# Designing a minibinder against a DUF302 protein

The target was a DUF302 domain-containing protein from a Tissierellia bacterium.

Target sequence: MNIIYEKTTDKSVAQAIESVKAELKKREFGVLFELDMKAKLQEHDLELNGHAVIMDVCNPKQAQKVLNESLSVGYFLPCKIAVFSRDGKTTIGTLLPSELMEQMPGLDLKETAEAVEQVLRESVDAAANS

Starting binder: MTEEEILLGHQALSAVAFAHKQGPAEEMKNFFRNLFKKAGFSEEASKFYVSEMEKLKEKLAKQ

Here is the predicted structure of the unmutated complex.
Amino acid sequence: MNIIYEKTTDKSVAQAIESVKAELKKREFGVLFELDMKAKLQEHDLELNGHAVIMDVCNPKQAQKVLNESLSVGYFLPCKIAVFSRDGKTTIGTLLPSELMEQMPGLDLKETAEAVEQVLRESVDAAANS
Amino acid sequence: MTEEEILLGHQALSAVAFAHKQGPAEEMKNFFRNLFKKAGFSEEASKFYVSEMEKLKEKLAKQ
């Protein structure tokens, strides 16, 4: 199962996060929440080898539109983009909504998922390369 | 943990939170538990996110 899309970059984690935010803003998406996974695991006495920051990302007008059409879309919102670092290598990744939605029977949201997924792929690509 | 475990695990937490507001939080938790297995999560990663989903479900039930 291949449910993520990711690209490596020469940027630092901080630079990659800023680039992700800038590229999302160009496409009318914003970041609702950031989670530092190293800090989260340390609360449970666990260690992360490397670094990971998870961002919840959303276009509020688009989210309202799709939720009004089908409330079940809410199980896949907000979208996730993350920045990972290990051994000096930075990776930007996102979960592919279309692949996840295919795992839930009875949903016919393929066109909606593909449109959002295109924005996510473009944002990851542009952030990694800019 | 791998990038896939982290991204899918956190989507599962968001889905359980949304499902709690709509009613089927236990069903959604079970869906993601099975999906973690299908995705090849390590036992450590699966245990972590299943525990986090259960904690979240219990926390929201008390509100």

Every structure and binding outcome described here came from prediction, and none was measured.

## The first helix and the target's strands

Round 1 made the replacements I6W/A15W/Q22M in the starting binder, the first reference for comparison. Binder I6 had rested on target I54 and F84, A15 on target Y75, and Q22 on target L71. The predicted result was a large loss of binding. No reliable pose emerged, so crowding by the tryptophans was only a plausible explanation.

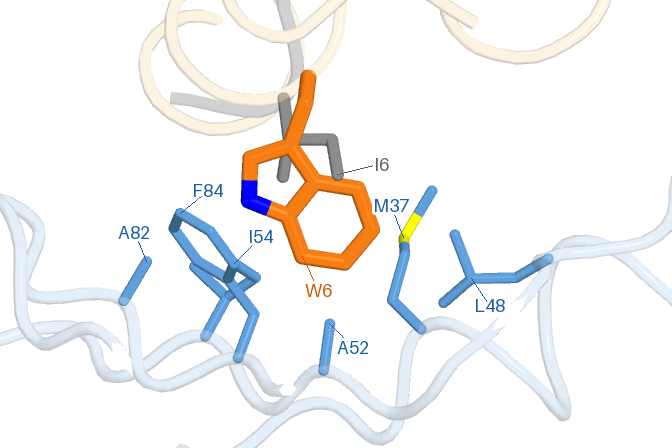
I6W near target M37, I54 and F84, with the old side chain gray, the new one orange and target residues blue. These views use one predicted model apiece and draw its polar contacts as dashes; the discussion ignores those that don't recur across predictions.

Round 2 tried E3I/S42E/K55E. Binder E3 had lain against target F84, near the negative charge of target E6; S42 had no lasting contact, and K55 grazed target H44. Introducing these replacements raised predicted binding, and the variant became the reference. The isoleucine settled against target A82, F84 and T91, while the other positions gained no contacts. Exchanging repulsion for nonpolar packing probably helped, though E3I was never tested alone.

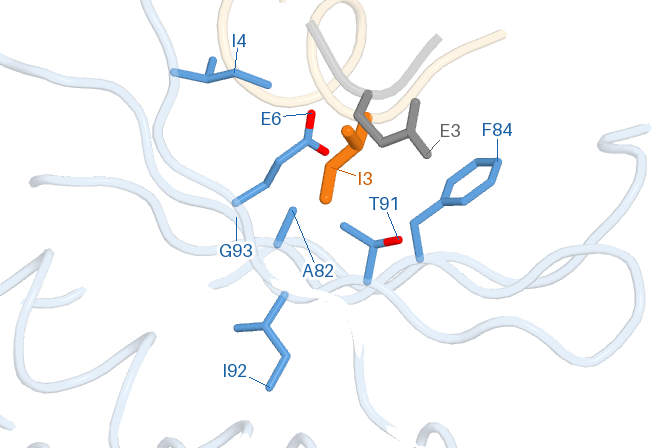
E3I beside target E6, A82, F84 and T91.

## Across the first and second helices

Round 3 brought A19V/K38E/A39P. Binder A19 had touched target Y75, K38 had met target M1 and hydrogen-bonded to target Q103, and A39 had brushed target M1. Under this variant, the modelled interaction was strongly disfavoured. Its placement was uncertain, but proline can disrupt a helix, and the charge reversal may have cost the hydrogen bond.

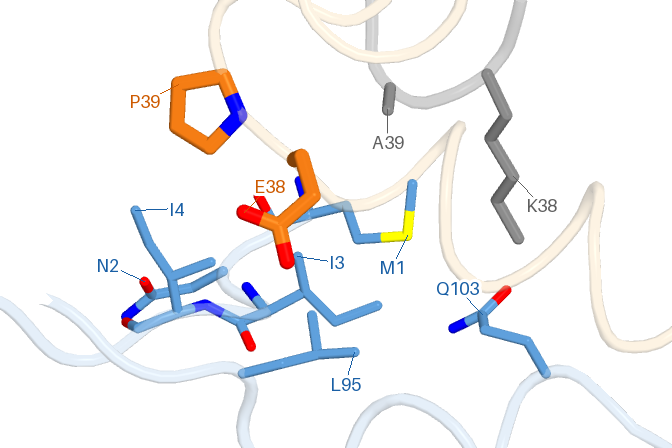
K38E and A39P, laid onto the earlier design's pose, near target M1 and Q103.

Round 4 tested I6F/F31M/A39L. Binder I6 had contacted target M37, I54 and F84, F31 had covered target Q103 and M104, and A39 had skimmed target M1. In the reference, the combination appeared very unfavourable to predicted binding. F6 traded target F84 for A52, M31 lost target Q103, and L39 reached target M1 and I3. Altered packing at binder position 6 or 31 may have been responsible.

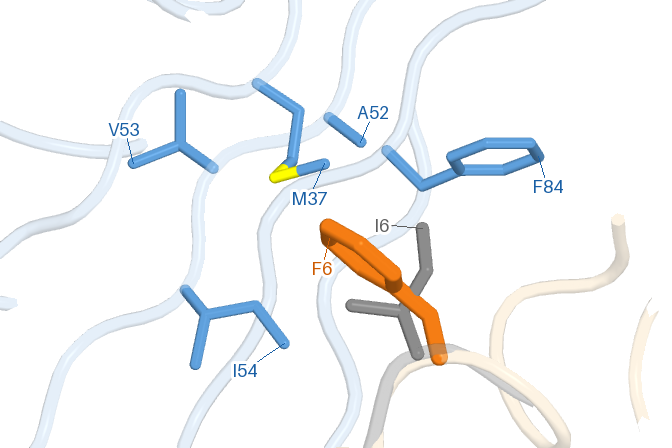
I6F among target M37, A52, I54 and F84.

Round 5 introduced Q11H/A19T/F32M. Binder Q11 had hydrogen-bonded to the backbone of target Y75 amid target F76, K80, L95 and L100; A19 had touched target Y75, and F32 target L100. The computed verdict was a large loss, with no dependable pose. Histidine may have been unable to reproduce glutamine's hydrogen-bond geometry, although its effect was not isolated.

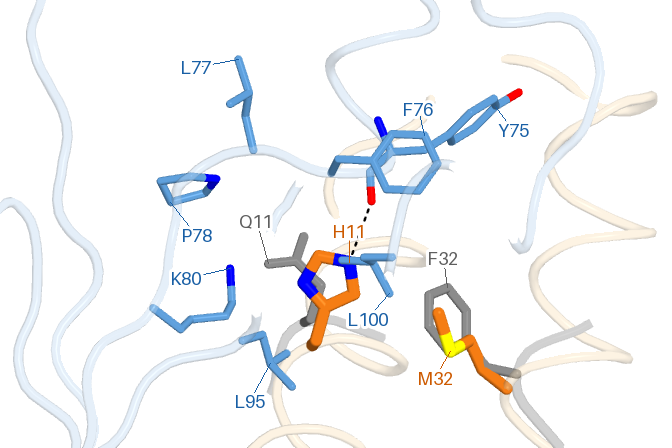
Q11H and F32M near target Y75, K80 and L100.

## The strand pocket and its flanks

Round 6 made L7E/F48V/Y49F. Binder L7 had filled a pocket lined by target I4, K80, I81, A82, G93 and T94. F48 had leaned on target K40, L41 and H44, and Y49 had grazed target M37. These replacements sharply lowered predicted binding and left the pose unresolved. Burying a charge in a largely nonpolar pocket was one likely cost, and shrinking F48 another.

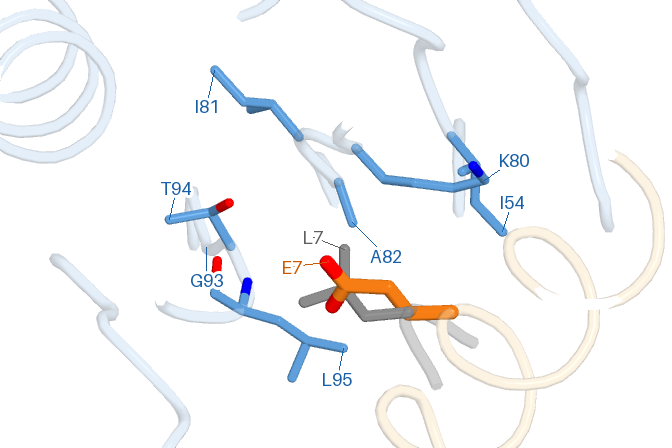
L7E beside target K80, I81, A82 and T94.

Round 7 tried E4K/A19G/E52M. Binder E4 had lain on target I3 and I4, and A19 on target Y75; E52 had formed a salt bridge with target K40 and a hydrogen bond with target H44. The modelled interaction was favoured, and this variant became the reference. K4 kept the same neighbours, G19 scarcely reached target Y75, and M52 rested against target K40. The contacts did not explain the gain, but the salt bridge was evidently dispensable in this combination.

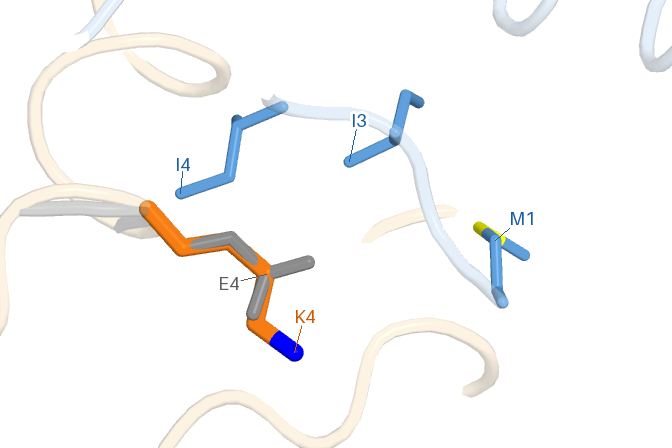
E4K next to target M1, I3 and I4.

Round 8 tested M1V/K4H/L7Y. Binder M1 had touched target L41 and hydrogen-bonded through its backbone to target R86, K4 had met target I3 and I4, and L7 had occupied the pocket. Together, the replacements seemed highly unfavourable to computed binding. No trustworthy pose was found; tyrosine may have been too bulky and polar for the pocket.

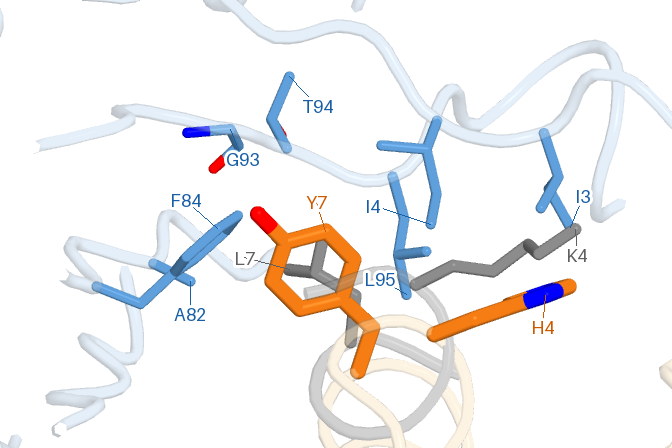
L7Y and K4H near target I3, I4, A82 and G93.

Round 9 made L7M alone, exchanging the binder's pocket leucine for an unbranched side chain of similar size. The prediction was a large loss. Methionine reached target L95 but left target K80 and I81, and binder I3, L8 and M52 also lost contacts. This isolated replacement suggested that the pocket needed leucine's shape as well as its hydrophobicity.

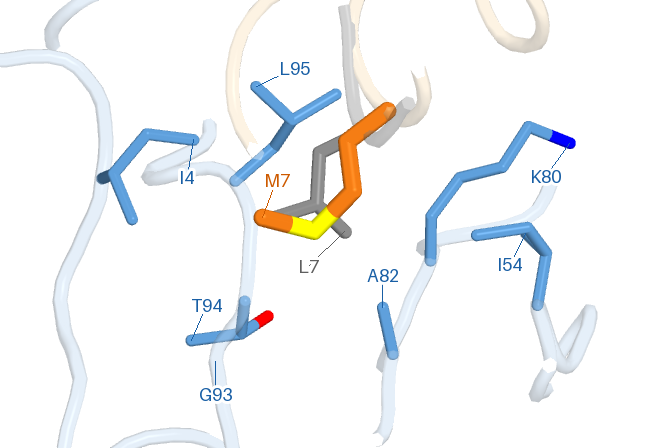
L7M among target I4, K80, A82 and L95.

Round 10 combined I6V/L7F/F48Y. Binder I6 had contacted target M37 and I54, L7 the pocket, and F48 target L41, H44 and L46. Introducing them greatly reduced expected binding. All three positions kept their partners, and F7 added target L95. However, binder M1 lost its hydrogen bond to target R86, and binder I3 left target A82 and T91, hinting that the larger ring at position 7 displaced the start of the helix.

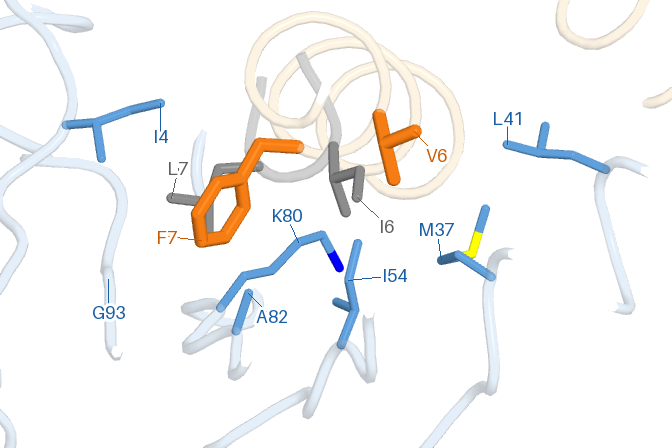
L7F and I6V near target M37, I54, K80 and A82.

Round 11 brought A39V/E44K/Y49R. Binder E44 had rested on target L46, while A39 and Y49 had only brushed target M1 and M37, respectively. With this variant, the computed interaction was heavily disfavoured. There was no reliable pose, and the sparse original contacts did not account for so large an effect.

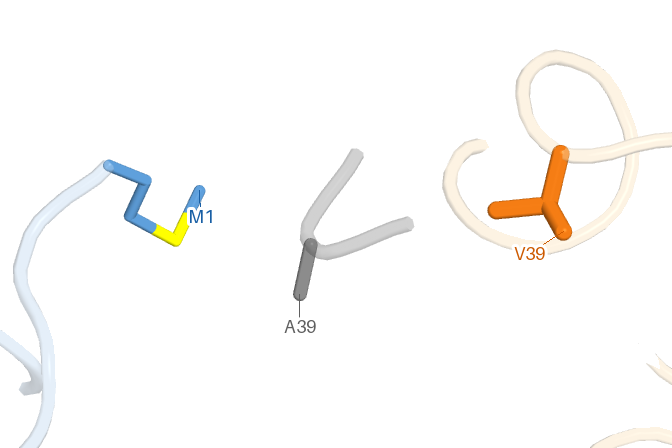
A39V, laid onto the earlier design's pose, beside target M1.

Round 12 tried L7F/L8Y/F31E. Binder L7 had sat in the pocket, L8 on target L95, and F31 on target Q103 and M104. Placed in the reference, the set looked very damaging to predicted binding, and its position could not be established. Adjacent aromatic rings may have crowded the strands, while glutamate would have offered target M104 little nonpolar surface.

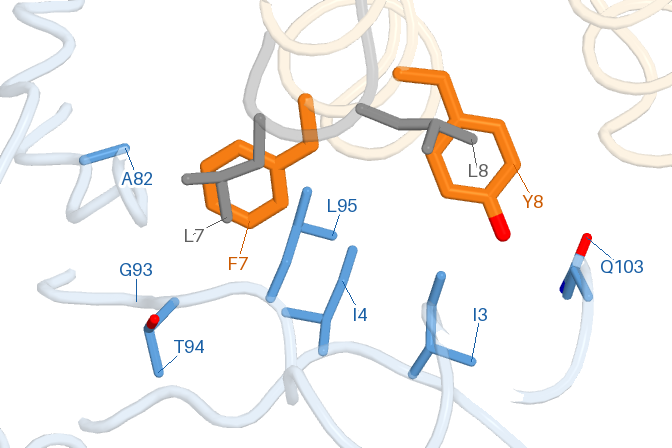
L7F and L8Y near target I3, I4, A82 and L95.

Round 13 tested M1F/I3V/S14M. Binder M1 had engaged target L41 and R86, binder I3 had touched target A82, F84 and T91, and S14 had hydrogen-bonded to target K80. The modelled outcome was a large loss. F1 preserved the old contacts, but V3 retained only target F84, and M14 lost the hydrogen bond. Either deficit could have contributed, and a new hydrogen bond from binder Q11 to target K80 apparently did not compensate.

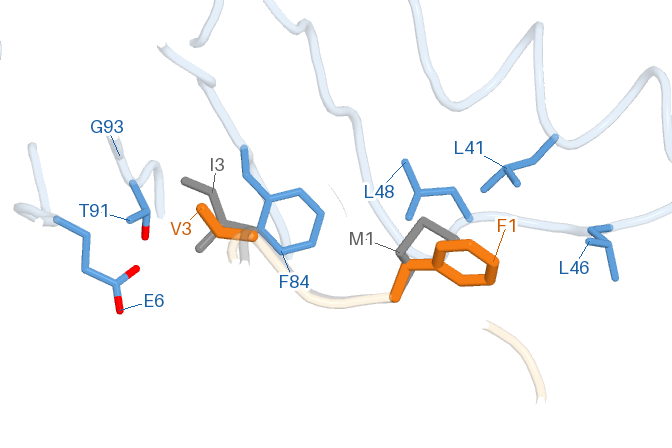
I3V and M1F beside target L41, F84 and T91.

## Around target Y75 and the target's N-terminus

Round 14 made P24K, replacing a proline in the binder's second helix that had lain against target Y75. This replacement raised predicted binding and was carried into the reference. Lysine hardly touched target Y75, and binder Q22 lost contact with target L71, so added packing was not the explanation. Removing proline's backbone constraint may have helped.

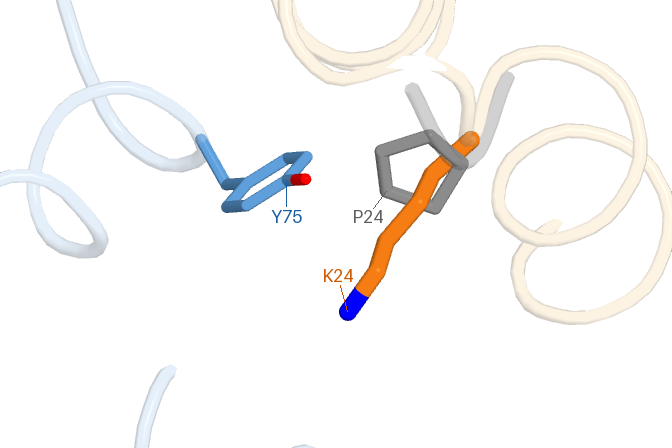
P24K beside target Y75.

Round 15 tested A39L by itself, where the binder's alanine had only grazed target M1. The modelled interaction was essentially unaffected, and the reference stayed. Leucine reached target M1 and I3, but binder L35 lost target M1 and Q11 lost target L100, perhaps an even trade. This pointed toward I6F or F31M as the trouble in round 4, although the reference had since changed.

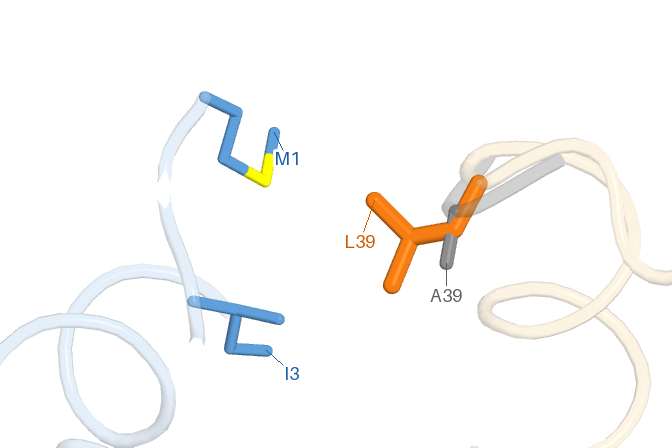
A39L next to target M1 and I3.

Round 16 tried G19A, restoring the binder's original alanine where glycine had skimmed target Y75. It seemed inconsequential for predicted binding, and glycine was retained. The methyl group regained contact with target Y75 without evident benefit, suggesting that round 7 had owed more to E4K or E52M.

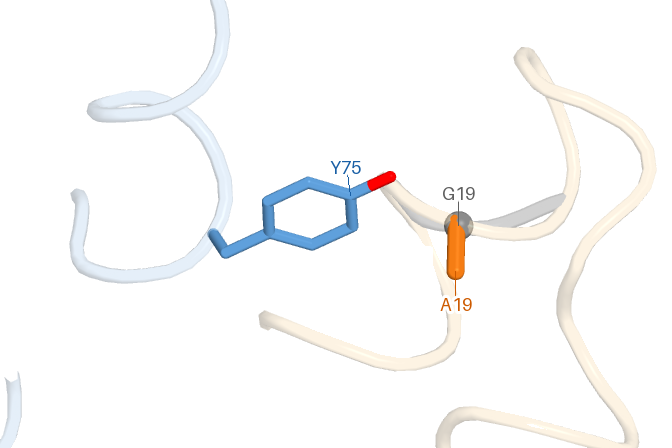
G19A beside target Y75.

## Along the interface, from pocket to rim

Round 17 combined L7E/G19H/E44R. Binder L7 had filled the pocket, while G19 and E44 had lightly touched target Y75 and L46, respectively. The binding prediction was a large loss. E7 hydrogen-bonded to the backbone of target A82 and T94, probably too little return for stripping water from a charge. H19 met target Y75 and R44 met target L46, but binder A15 and F18 lost their hold on that tyrosine, another possible cost.

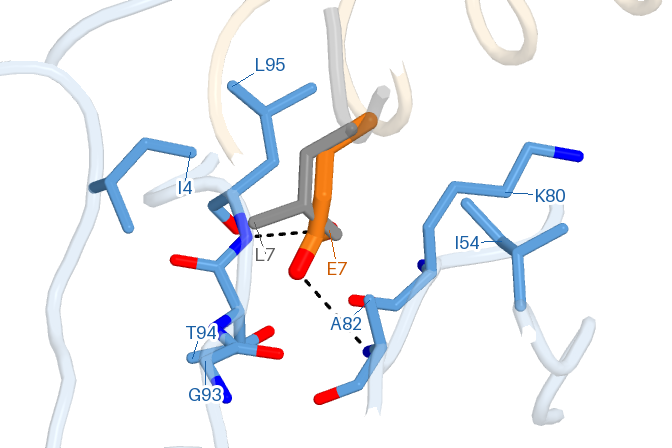
L7E among target I4, K80, A82 and T94.

Round 18 made K24V, where the binder's lysine had just reached target Y75. Introducing valine left predicted binding about the same, so lysine remained. Valine rested on target Y75 as proline had, suggesting that the gain in round 14 came from removing proline rather than adding charge.

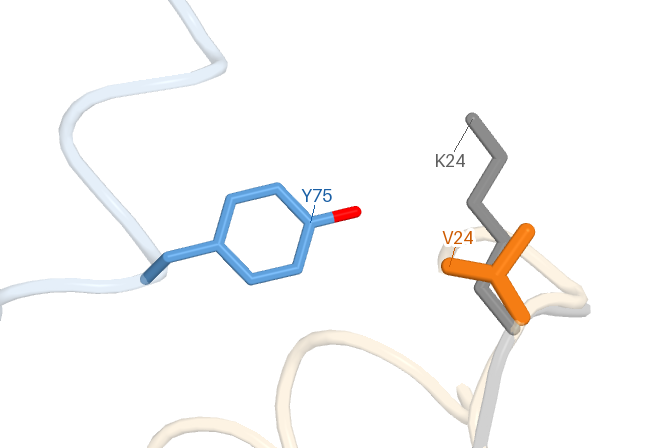
K24V beside target Y75.

## The whole interface

The best design was the reference from round 14. It carried E3I/E4K/A19G/P24K/S42E/E52M/K55E, had a confidently modelled interface, and was predicted to bind far better than the starting binder.

Final sequence: MTIKEILLGHQALSAVAFGHKQGKAEEMKNFFRNLFKKAGFEEEASKFYVSMMEELKEKLAKQ

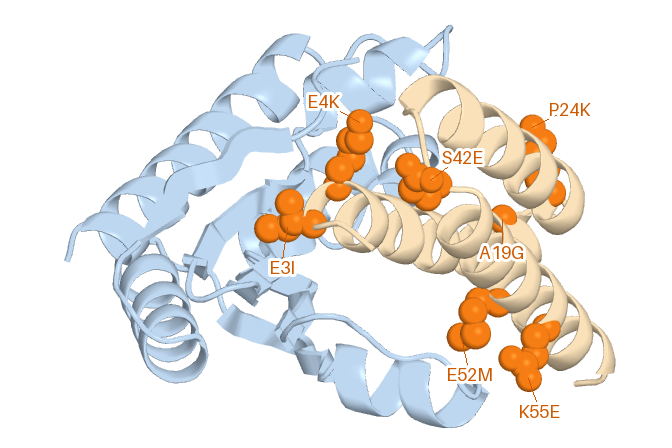
The final complex, with the target pale blue, the binder pale orange and side chains that differ from the start as orange spheres.

The predictions favoured a first helix that fitted branched, nonpolar side chains against the target's strands. Leucine at binder position 7 had the clearest support, since every variant replacing it fared far worse, even methionine alone. Combined replacements gave less direct support for isoleucine at 3 and 6, leucine at 8, and the hydrogen bonds from Q11 to the backbone of target Y75 and from S14 to target K80.

Around this centre, the favoured design kept binder F18 against target L71 and Y75, M28 and F31 against target M104, and F48 against target L41, H44 and L46. Binder position 19 accepted glycine or alanine, 24 lysine or valine, and 39 alanine or leucine. The predictions argued against proline at 24 and, more tentatively, against an acid near target E6, a charge in the pocket, or aromatic rings at binder positions 6 to 8. They appeared to reward a close fit at the centre more than extra contacts at the rim.